# A nanobody interface with phosphopantetheine adenylyltransferase

The target is phosphopantetheine adenylyltransferase from a Legionellales bacterium: MMKIAIFPGTFNPLTYGHINIAQRASSLFDEVIIAIAKKENEELLLTTKERLSISEDIFSEEKNITPIIFSGLVTDLAREKSSYFIIRGVRTIIDFDYESVMADMNKKLYPEIETVFLMPDEKFKNISSSLVREIAMLGGDISSFVPPSVKLALERKL

The starting binder is a nanobody: DVQLVESGGGLVQAGGSLRLSCAASGFTIRDAVMYWGRQAPGKGREWVSGIFDADDFTAYASSVKGRFTISRDNAKNTLYLQMNNLKPEDTALYYCVKVVPIGSFADPSDRNIHYWGQGTQVTVSS

The predicted pose of the binder on its target:
């Protein structure tokens, strides 16, 4: 049986932390779907199309990692893709408290689902999309946190 | 009660040096995400330099790279900014910030909680 895992998020932007989690998941599962949430608002610097395009470029050489756009419930996507696994990254106890509530909710909606928590490598622990956006908007150098394609995309928005 | 108190600012001639300090209380600086920002009169805030893990993963704005060095002393619970070869355009109120990233780092709930110092003035004369 093919094991398909879904890694959902906004990825605004995709960071080395996300890439690390996706790559770690790809060694555990046959396929990993990067499920990019379809959202447009003031807090999202990059459009859904930009986020998808960046992810496709970054994962172009990893054949078992596939970015897609989704809307609605992640559990509905999981049913559609015949997936029983949701990947979430956690760094801290605070992350786990939030994520465990979400995992319980998803289990009620889709009882066959399992949420798999992965911790990023230590060097990526404090990298987050919100930190990257903050540094970029304040004119800082984000080269250590994101791939060049992400850096270029964010610079075009500033 | 998190508190950040900056010191070490002052008036200095171009080419000179200053070392800023940010004394932290209410938390252990060793593992904290912290940065220095600055704001010149009539201008927006600018990110200067940050430190992101216990192994001194650091980053610098291009305008200060090679001239400024961020560091910390865990025993004194104090963040530093060594500023060398100062220029008139470095004139600003310098402030330290503690950042706590909250939420899933792949989700729209991903956000930052900030703790701010009041700042210390640096004035570089030509």
């Amino acid at each position: 049986m093919m094991k398909i895992a879904i890694f959902p998020g906004t990825f605004n932007p995709l960071t080395y932390g996300h890439i690390n989690i996706a790559q770690r998941a790809s060694s555990l599962f046959d396929e990993v779907i990067i499920a990019i949430a379809k959202k447009e608002n003031e807090e999202l610097l990059l459009t859904t199309k930009e986020r998808l395009s960046i992810s496709e470029d970054i994962f172009s050489e990893e054949k078992n990692i596939t970015p897609i756009i989704f809307s609605g419930l992640v559990t509905d996507l999981a049913r559609e893709k015949s997936s029983y696994f949701i990947i979430r990254g956690v760094r801290t106890i605070i992350d786990f408290d939030y994520e465990s509530v979400m995992a319980d909710m998803n289990k009620k909606l889709y009882p066959e689902i399992e949420t798999v928590f992965l911790m990023p490598d230590e060097k990526f622990k404090n990298i987050s999309s919100s930190l990257v956006r903050e540094i970029a908007m304040l004119g800082g150098d984000i080269s250590s946190f994101v791939p060049p394609s992400v850096k270029l995309a964010l610079e075009r928005k500033l | 009660d998190v508190q950040l108190v900056e010191s070490g600012g002052g008036l200095v001639q171009a080419g000179g040096s200053l070392r800023l300090s940010c004394a932290a209380s209410g938390f252990t600086i060793r593992d904290a995400v912290m940065y220095w920002g600055r704001q010149a009169p009539g201008k927006g805030r600018e990110w200067v330099s940050g430190i992101f893990d216990a192994d001194d993963f650091t980053a610098y704005a291009s305008s200060v790279k090679g001239r400024f060095t961020i560091s910390r002393d865990n025993a004194k619970n104090t963040l530093y900014l060594q500023m060398n070869n100062l220029k008139p355009e470095d004139t600003a109120l310098y402030y330290c910030v503690k950042v706590v990233p909250i939420g899933s780092f792949a989700d729209p709930s991903d956000r930052n909680i900030h703790y701010w110092g009041q700042g210390t003035q640096v004035t570089v004369s030509s």

Numbering is sequential along each chain rather than by an antibody scheme. The site has two parts. The binder's CDR3 loop reaches a cleft lined by target Gly9, Thr10, His18 and Arg88 to Arg91, while CDR1, CDR2, the framework and the end of CDR3 cover the surface from target Asn126 to Phe145.

All structures are computed, and every statement about binding is a prediction drawn from them rather than a measurement. Each design mutates the incumbent, the best binder so far.

## CDR2 and the CDR3 loop

The first design changes phenylalanine 57 to tyrosine and serine 104 to glutamine. Phe57 rests against target Ser144 and Phe145, and Ser104 hydrogen-bonds to target Arg88 and Glu99. Against the target, this form is predicted to perform far worse than the incumbent. No reliable complex emerges. Glutamine may be too long for serine's polar niche, but the added tyrosine hydroxyl could also be responsible.

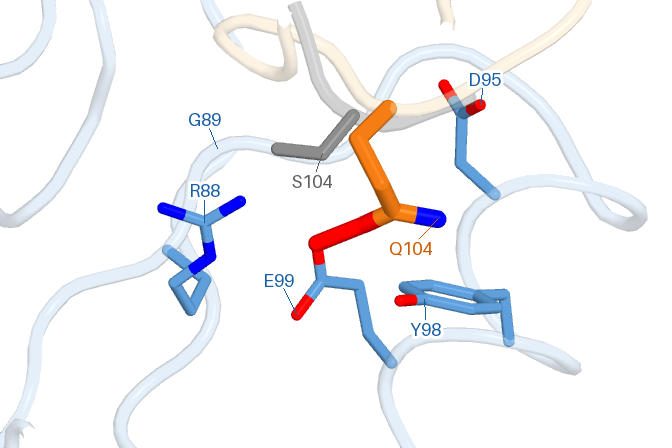
Serine 104 to glutamine near target Arg88, Tyr98 and Glu99, with the old side chain gray, the new one orange and target residues blue. The close-ups each come from a single predicted structure, whose polar contacts are dashed; some don't hold up in repeat predictions, and the text doesn't count them.

Next come serine 109 to leucine and asparagine 112 to glycine. Ser109 only grazes target Tyr98, whereas Asn112 hydrogen-bonds to target Ser130 and Glu134. In the model, the change seems to hurt greatly, and the binder's placement is uncertain. Glycine removes a polar side chain and may loosen the loop, though leucine's share is unknown.

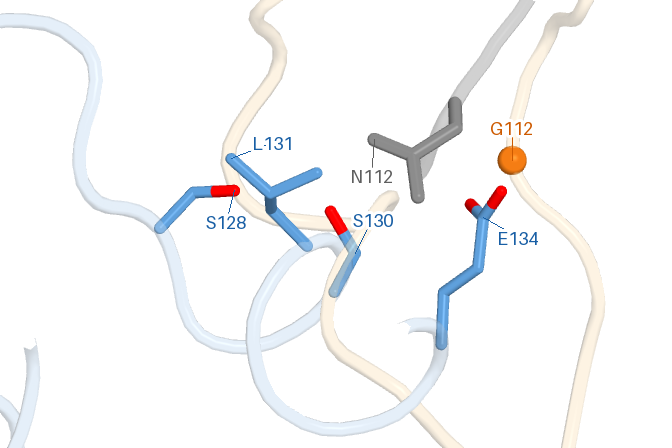
Asparagine 112 to glycine, laid onto the incumbent's pose, near target Ser128, Ser130 and Glu134.

Valine 99 to alanine is paired with serine 109 to alanine. Val99 lightly touches target Leu131 and Glu134, and Ser109 skirts target Tyr98. With the incumbent as the baseline, the pair sharply lowers predicted affinity, leaving no dependable pose. Such faint contacts do not explain the loss; these residues may support the loop's shape.

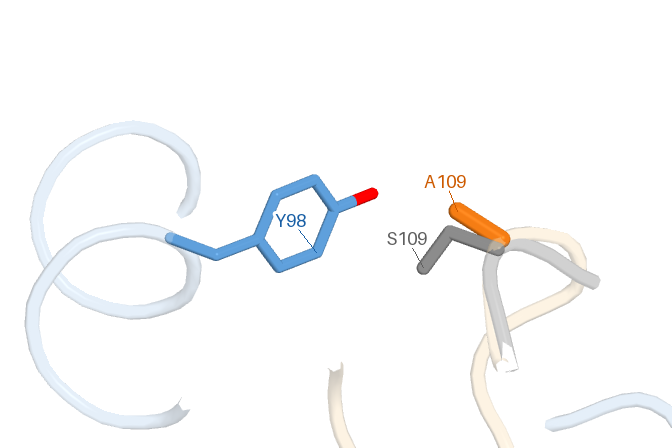
Serine 109 to alanine beside target Tyr98.

Another design takes phenylalanine 52 to valine and glycine 103 to asparagine. Phe52 lies against target Leu131, Ile135 and Phe145, with a backbone hydrogen bond to target Asn126; the Gly103 backbone bonds to target Arg91. The modelled result is severely impaired binding, without a trustworthy complex. Valine probably underfills the hydrophobic patch, and asparagine may crowd the turn.

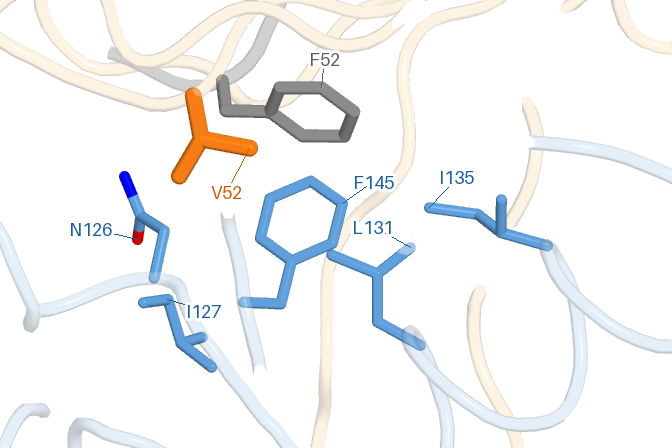
Phenylalanine 52 to valine among target Leu131, Ile135 and Phe145.

Valine 99 to threonine accompanies phenylalanine 105 to proline. Val99 borders target Leu131, while Phe105 nestles among target His18, Ile21, Gly89, Arg91 and Pro120, its backbone bonded to His18. One would expect this variant to bind far more weakly than the incumbent. Its pose is unresolved. Proline removes both the aromatic ring and a backbone NH, a plausible cause, although threonine also adds polarity beside a leucine.

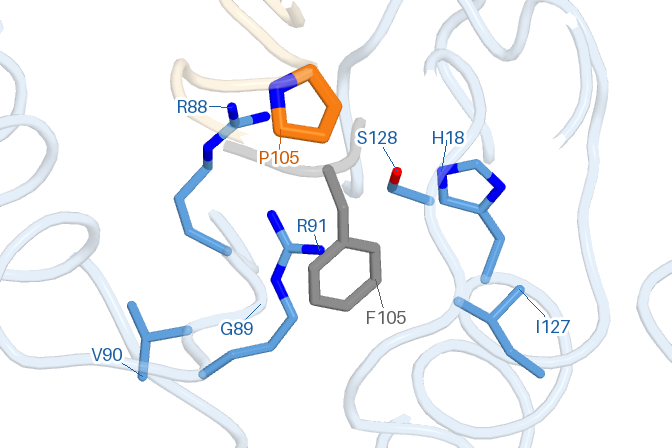
Phenylalanine 105 to proline, laid onto the incumbent's pose, near target His18, Gly89 and Arg91.

## CDR1 and the rims of the site

Valine 33 to glutamine comes with proline 101 to serine. Val33 contacts target Asn126, and Pro101 brushes target Arg91 and Ser128. The resulting design is predicted to be a looser binder than the incumbent. Gln33 gains a hydrogen bond to the Asn126 backbone and Ser101 one to Ser128, while binder Ile102 leaves target Ile94. The new bonds may not repay the cost of stripping water from polar groups.

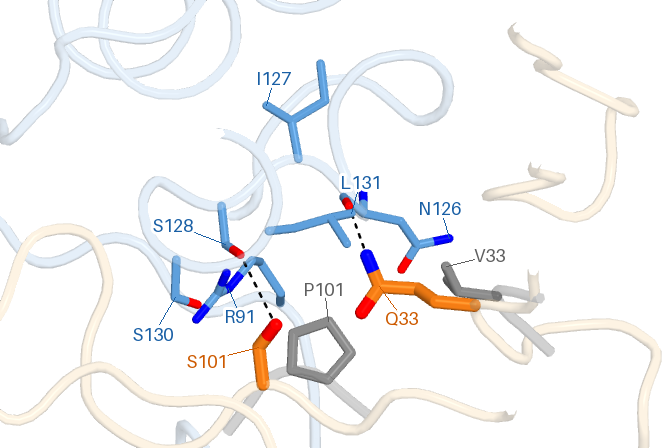
Proline 101 to serine and valine 33 to glutamine near target Arg91, Asn126 and Ser128.

The next mutations are alanine 59 to glutamate and alanine 106 to asparagine. Ala59 scarcely reaches target Asp141 and Phe145; Ala106 sits against target Gly9 and Phe11 and pairs backbones with target Thr10. This form is predicted to perform better than the incumbent, and both mutations are carried forward. Asn106 keeps the Thr10 pairing, meets target Phe7 and Arg88, and hydrogen-bonds to the backbone of target Gly89. Glu59 bonds to target Ser144 and lies against Phe145, despite the like charge of nearby Asp141. Both seem to fill space alanine left empty, so the credit cannot be divided.

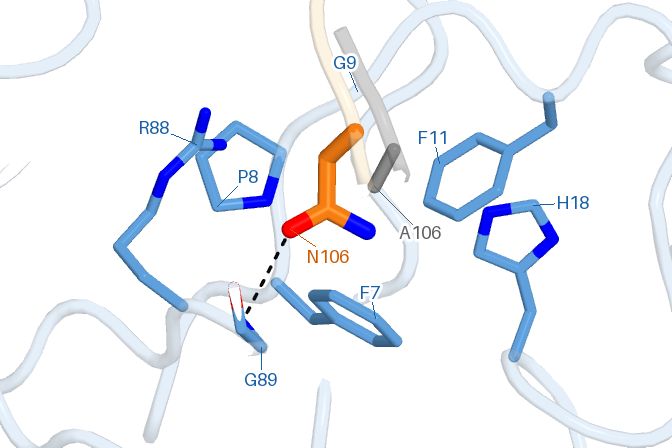
Alanine 106 to asparagine among target Phe7, Gly9, Arg88 and Gly89.

A further design changes tyrosine 35 to tryptophan and phenylalanine 57 to tryptophan. Tyr35 hydrogen-bonds to target Glu134, and Phe57 covers target Ser144 and Phe145. The change seems to hurt predicted binding badly. Trp35 contacts target Leu131, Glu134 and Ile135 but loses the hydrogen bond, and Trp57 additionally reaches target Ile127. The extra bulk may fit poorly or fail to compensate for the missing hydroxyl.

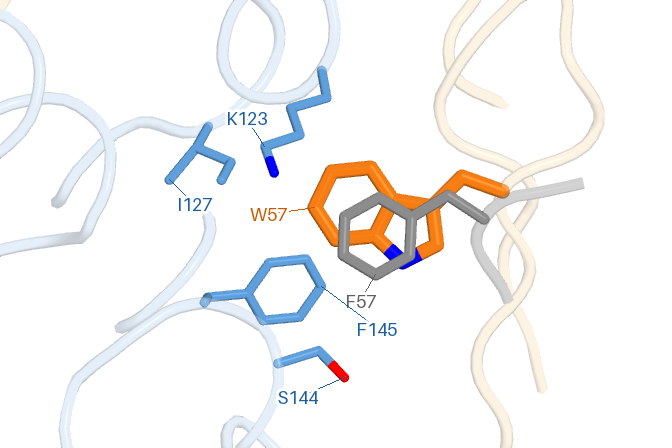
Phenylalanine 57 to tryptophan near target Ile127, Ser144 and Phe145.

Asparagine 106 to valine is combined with serine 109 to leucine. Asn106 bonds to target Thr10 and Gly89, and Ser109 lies at the edge of target Tyr98. Relative to the incumbent, computed affinity falls steeply, and no credible pose is found. Valine cannot supply the amide's hydrogen bonds, but Leu109 has now appeared in two unfavorable designs and is also suspect.

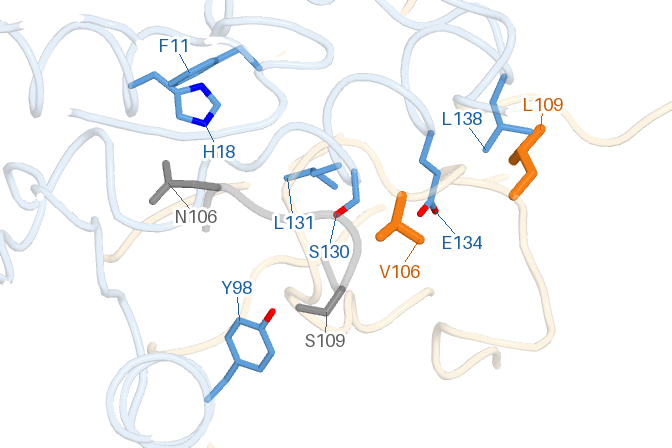
Asparagine 106 to valine and serine 109 to leucine, laid onto the incumbent's pose, with target Phe11, His18 and Tyr98.

Serine 109 to arginine is tried with arginine 111 to leucine. The original residues make only glancing contact with target Tyr98 and Ser130, respectively. The model reports impaired binding. Arg109 now leans on Tyr98, Leu111 remains peripheral, and binder Val33 loses a contact with target Leu131. These small shifts offer no clear explanation.

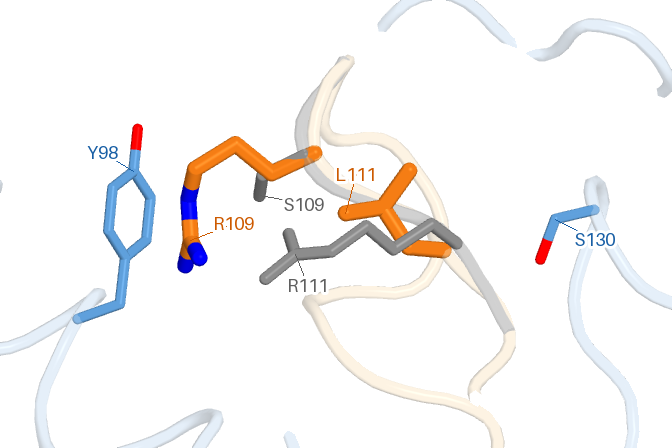
Serine 109 to arginine and arginine 111 to leucine near target Tyr98 and Ser130.

## The Glu134 helix and its surroundings

Three mutations arrive together: aspartate 107 to phenylalanine, asparagine 112 to aspartate and histidine 114 to arginine. Asp107 forms a salt bridge with target Arg88 and touches target Tyr98, but lies near the like-charged target Glu99. Asn112 bonds to target Ser130 and Glu134, and His114 to Glu134. One would expect this variant to bind more tightly, and it becomes the incumbent. Arg114 forms a salt bridge with Glu134 and bonds to Ser130, Asp112 bonds to target Ser128, and Phe107 just grazes target Thr10. The new charge pair and relief of repulsion near Glu99 may outweigh the lost Arg88 bridge and binder Asp110's lost bonds to Ser130.

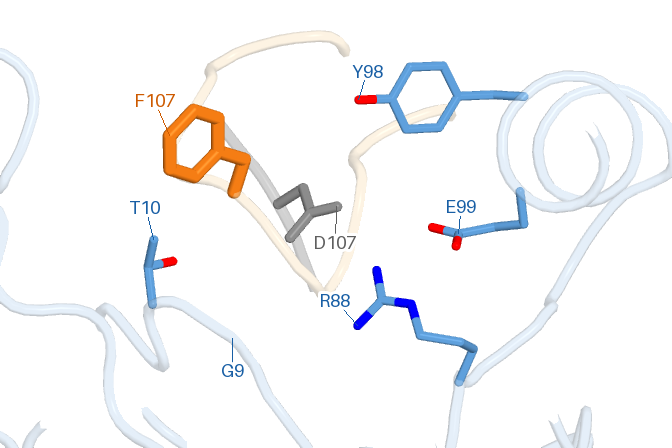
Aspartate 107 to phenylalanine near target Thr10, Arg88 and Glu99.

Valine 33 to tyrosine is then joined by arginine 111 to methionine. Val33 abuts target Asn126, and Arg111 now brushes target Tyr98. This is predicted to be a much looser binder than the incumbent, with no settled pose. As with glutamine, position 33 may lack room for a larger residue, though both designs also alter CDR3.

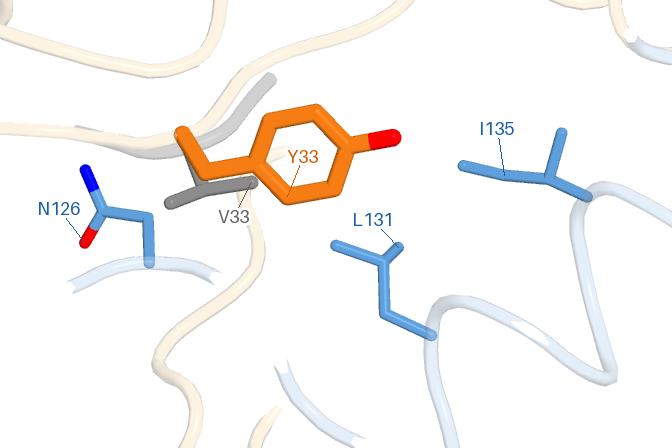
Valine 33 to tyrosine near target Asn126, Leu131 and Ile135.

Glutamate 59 to phenylalanine is paired with proline 108 to alanine. Glu59 bonds to target Ser144 and contacts target Phe145, while Pro108 rests on target Thr10. This form is predicted to perform far worse than the incumbent, and its docking is unreliable. Removing the like charge beside target Asp141 is evidently insufficient; the ring may be too bulky, or the loop may need proline's rigidity.

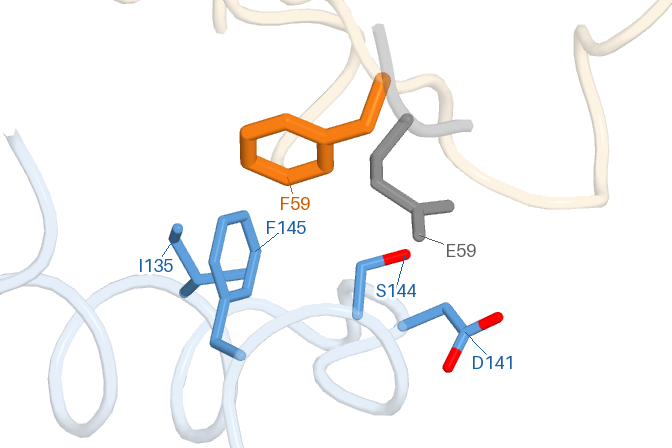
Glutamate 59 to phenylalanine near target Asp141, Ser144 and Phe145.

Glutamate 59 to phenylalanine recurs with glycine 103 to arginine and arginine 114 to glycine. Glu59 adjoins target Ser144, Gly103 bonds to target Arg91, and Arg114 engages target Ser130 and Glu134. The change seems very damaging to modelled binding, again yielding no convincing complex. It deletes a salt bridge and places a positive charge near Arg91, either of which could contribute.

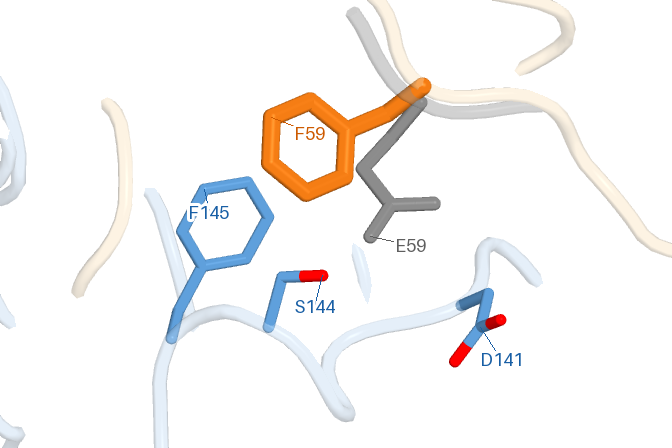
Glutamate 59 to phenylalanine, laid onto the incumbent's pose, beside target Asp141, Ser144 and Phe145.

## The Arg91 wall and the cleft floor

The next design takes proline 101 to valine and isoleucine 102 to arginine. Pro101 lightly touches several target residues, including Arg91 and Asn126, and Ile102 lies against target Ile94. With the incumbent as the baseline, the pair raises predicted affinity and is retained. Val101 packs against Arg91 and Asn126, Arg102 only skims target Arg91 and Asp95, and binder Phe105 gains a backbone hydrogen bond with target Gly89. Valine may offer nonpolar bulk that serine lacked while letting the loop settle, but its effect is not isolated.

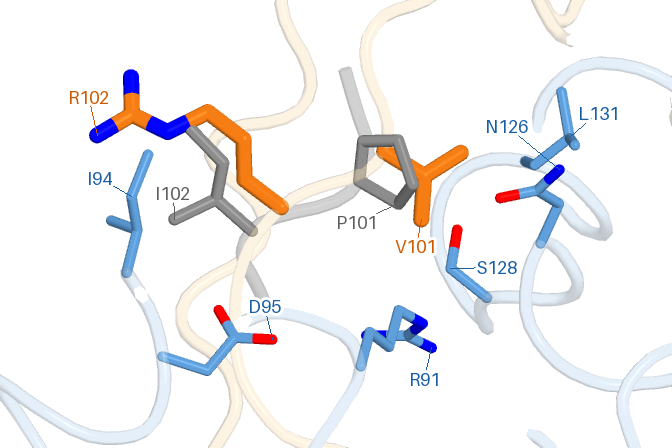
Proline 101 to valine and isoleucine 102 to arginine near target Arg91, Ile94, Asp95 and Asn126.

Tyrosine 35 to glutamate accompanies asparagine 106 to aspartate. Tyr35 bonds to target Glu134 and touches target Leu138; Asn106 now bonds to the backbones of target Pro8, Thr10, Ile87 and Gly89. The model predicts greatly impaired binding. Glu35 loses tyrosine's contacts, and Asp106 trades its hydrogen bonds for a salt bridge with target Arg88. Binder Arg102 also gains a bridge to target Asp95, while binder Trp47 loses its backbone bond to Leu138. Aspartate cannot donate to backbone carbonyls as asparagine can, and Glu134 probably disfavors an acidic neighbor.

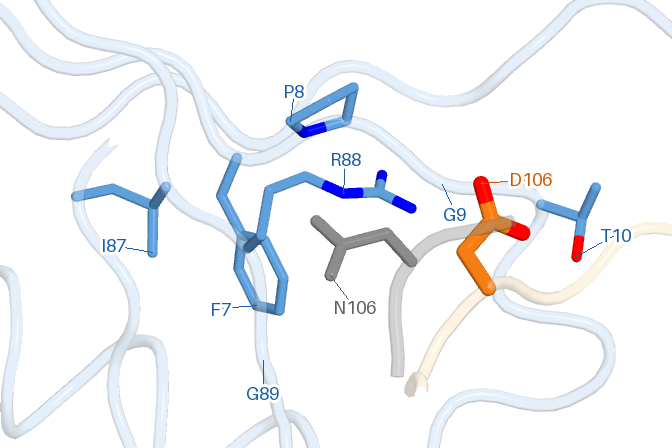
Asparagine 106 to aspartate among target Pro8, Thr10, Ile87, Arg88 and Gly89.

Glutamate 59 to serine, glycine 103 to alanine and aspartate 112 to serine are made together. Glu59 contacts target Phe145, Gly103 bonds to target Arg91 and Asp95, and Asp112 to target Ser128. One would expect much weaker binding than the incumbent's. Ser59 bonds to the backbone of target Asp141 and Ser112 to target Ser130, but Ala103 keeps only the Asp95 bond. Binder Val101 loses its packing and Phe105 its bond to target His18, suggesting that even a methyl group at 103 may displace the loop.

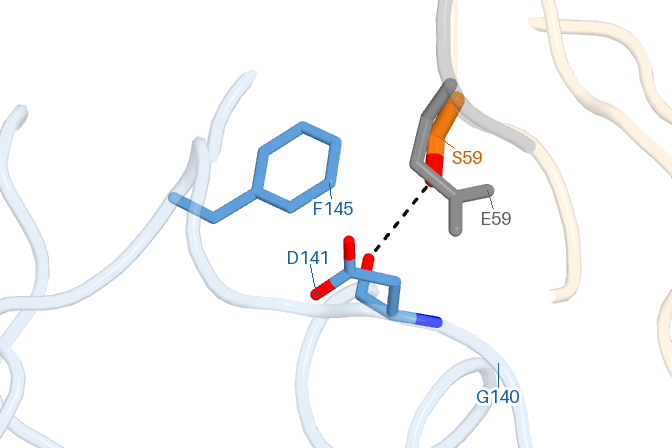
Glutamate 59 to serine near target Gly140, Asp141 and Phe145.

Phenylalanine 105 to tryptophan comes with asparagine 106 to leucine. Phe105 occupies the pocket by target His18, Ile21 and Pro120, and Asn106 bonds to the target backbone along the cleft floor. The result is predicted to be a looser binder than the incumbent. Trp105 reaches target Phe7 but loses Ile21, Pro120 and its backbone bonds, while Leu106 hardly meets target Arg88 and Met102. The larger ring probably seats differently, and leucine cannot replace the amide.

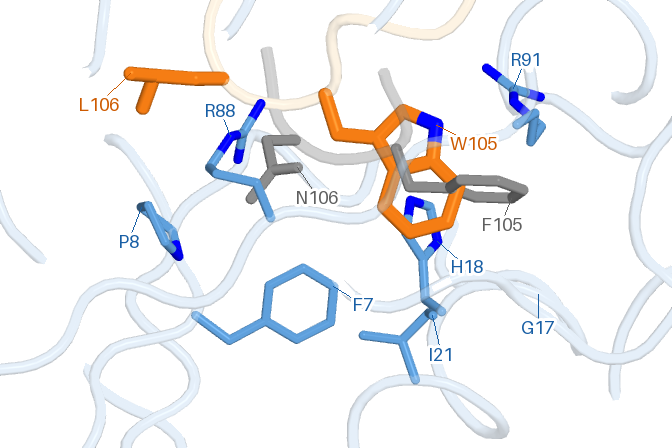
Phenylalanine 105 to tryptophan and asparagine 106 to leucine near target Phe7, His18, Ile21 and Arg88.

## The interface as a whole

The best design is the one that introduced Val101 and Arg102, and it also carries Glu59, Asn106, Phe107, Asp112 and Arg114. It has a confidently modelled interface and is predicted to bind far better than the start.

Its sequence is: DVQLVESGGGLVQAGGSLRLSCAASGFTIRDAVMYWGRQAPGKGREWVSGIFDADDFTEYASSVKGRFTISRDNAKNTLYLQMNNLKPEDTALYYCVKVVVRGSFNFPSDRDIRYWGQGTQVTVSS

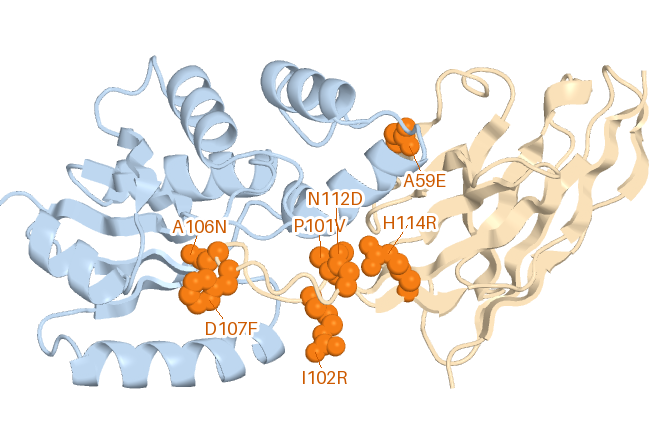
The final complex, with the target pale blue, the binder pale orange and side chains that differ from the start as orange spheres.

Because the mutations were made in groups, preferences at single positions remain inferences. In the cleft, the predictions favor a binder with nonpolar valine at 101, glycine at 103, a small hydrogen-bonding serine at 104, phenylalanine at 105 and a neutral amide at 106 to meet the target's backbone.

On the adjoining surface, they favor binder Tyr35 and a positive Arg114 facing target Glu134, with a polar Asp112 reaching target Ser128. Aromatic Trp47, Phe52 and Phe57 cover the hydrophobic patch of target Leu131, Ile135, Leu138 and Phe145, with binder Glu59 at its edge.

The predictions discourage enlarging binder positions 33, 57 or 103, placing acidic or purely hydrocarbon side chains in place of Asn106, and replacing the lightly contacting Val99, Ser109 or Arg111. They also warn against gaining a salt bridge or extra bulk at the expense of hydrogen bonds to the backbone of the cleft.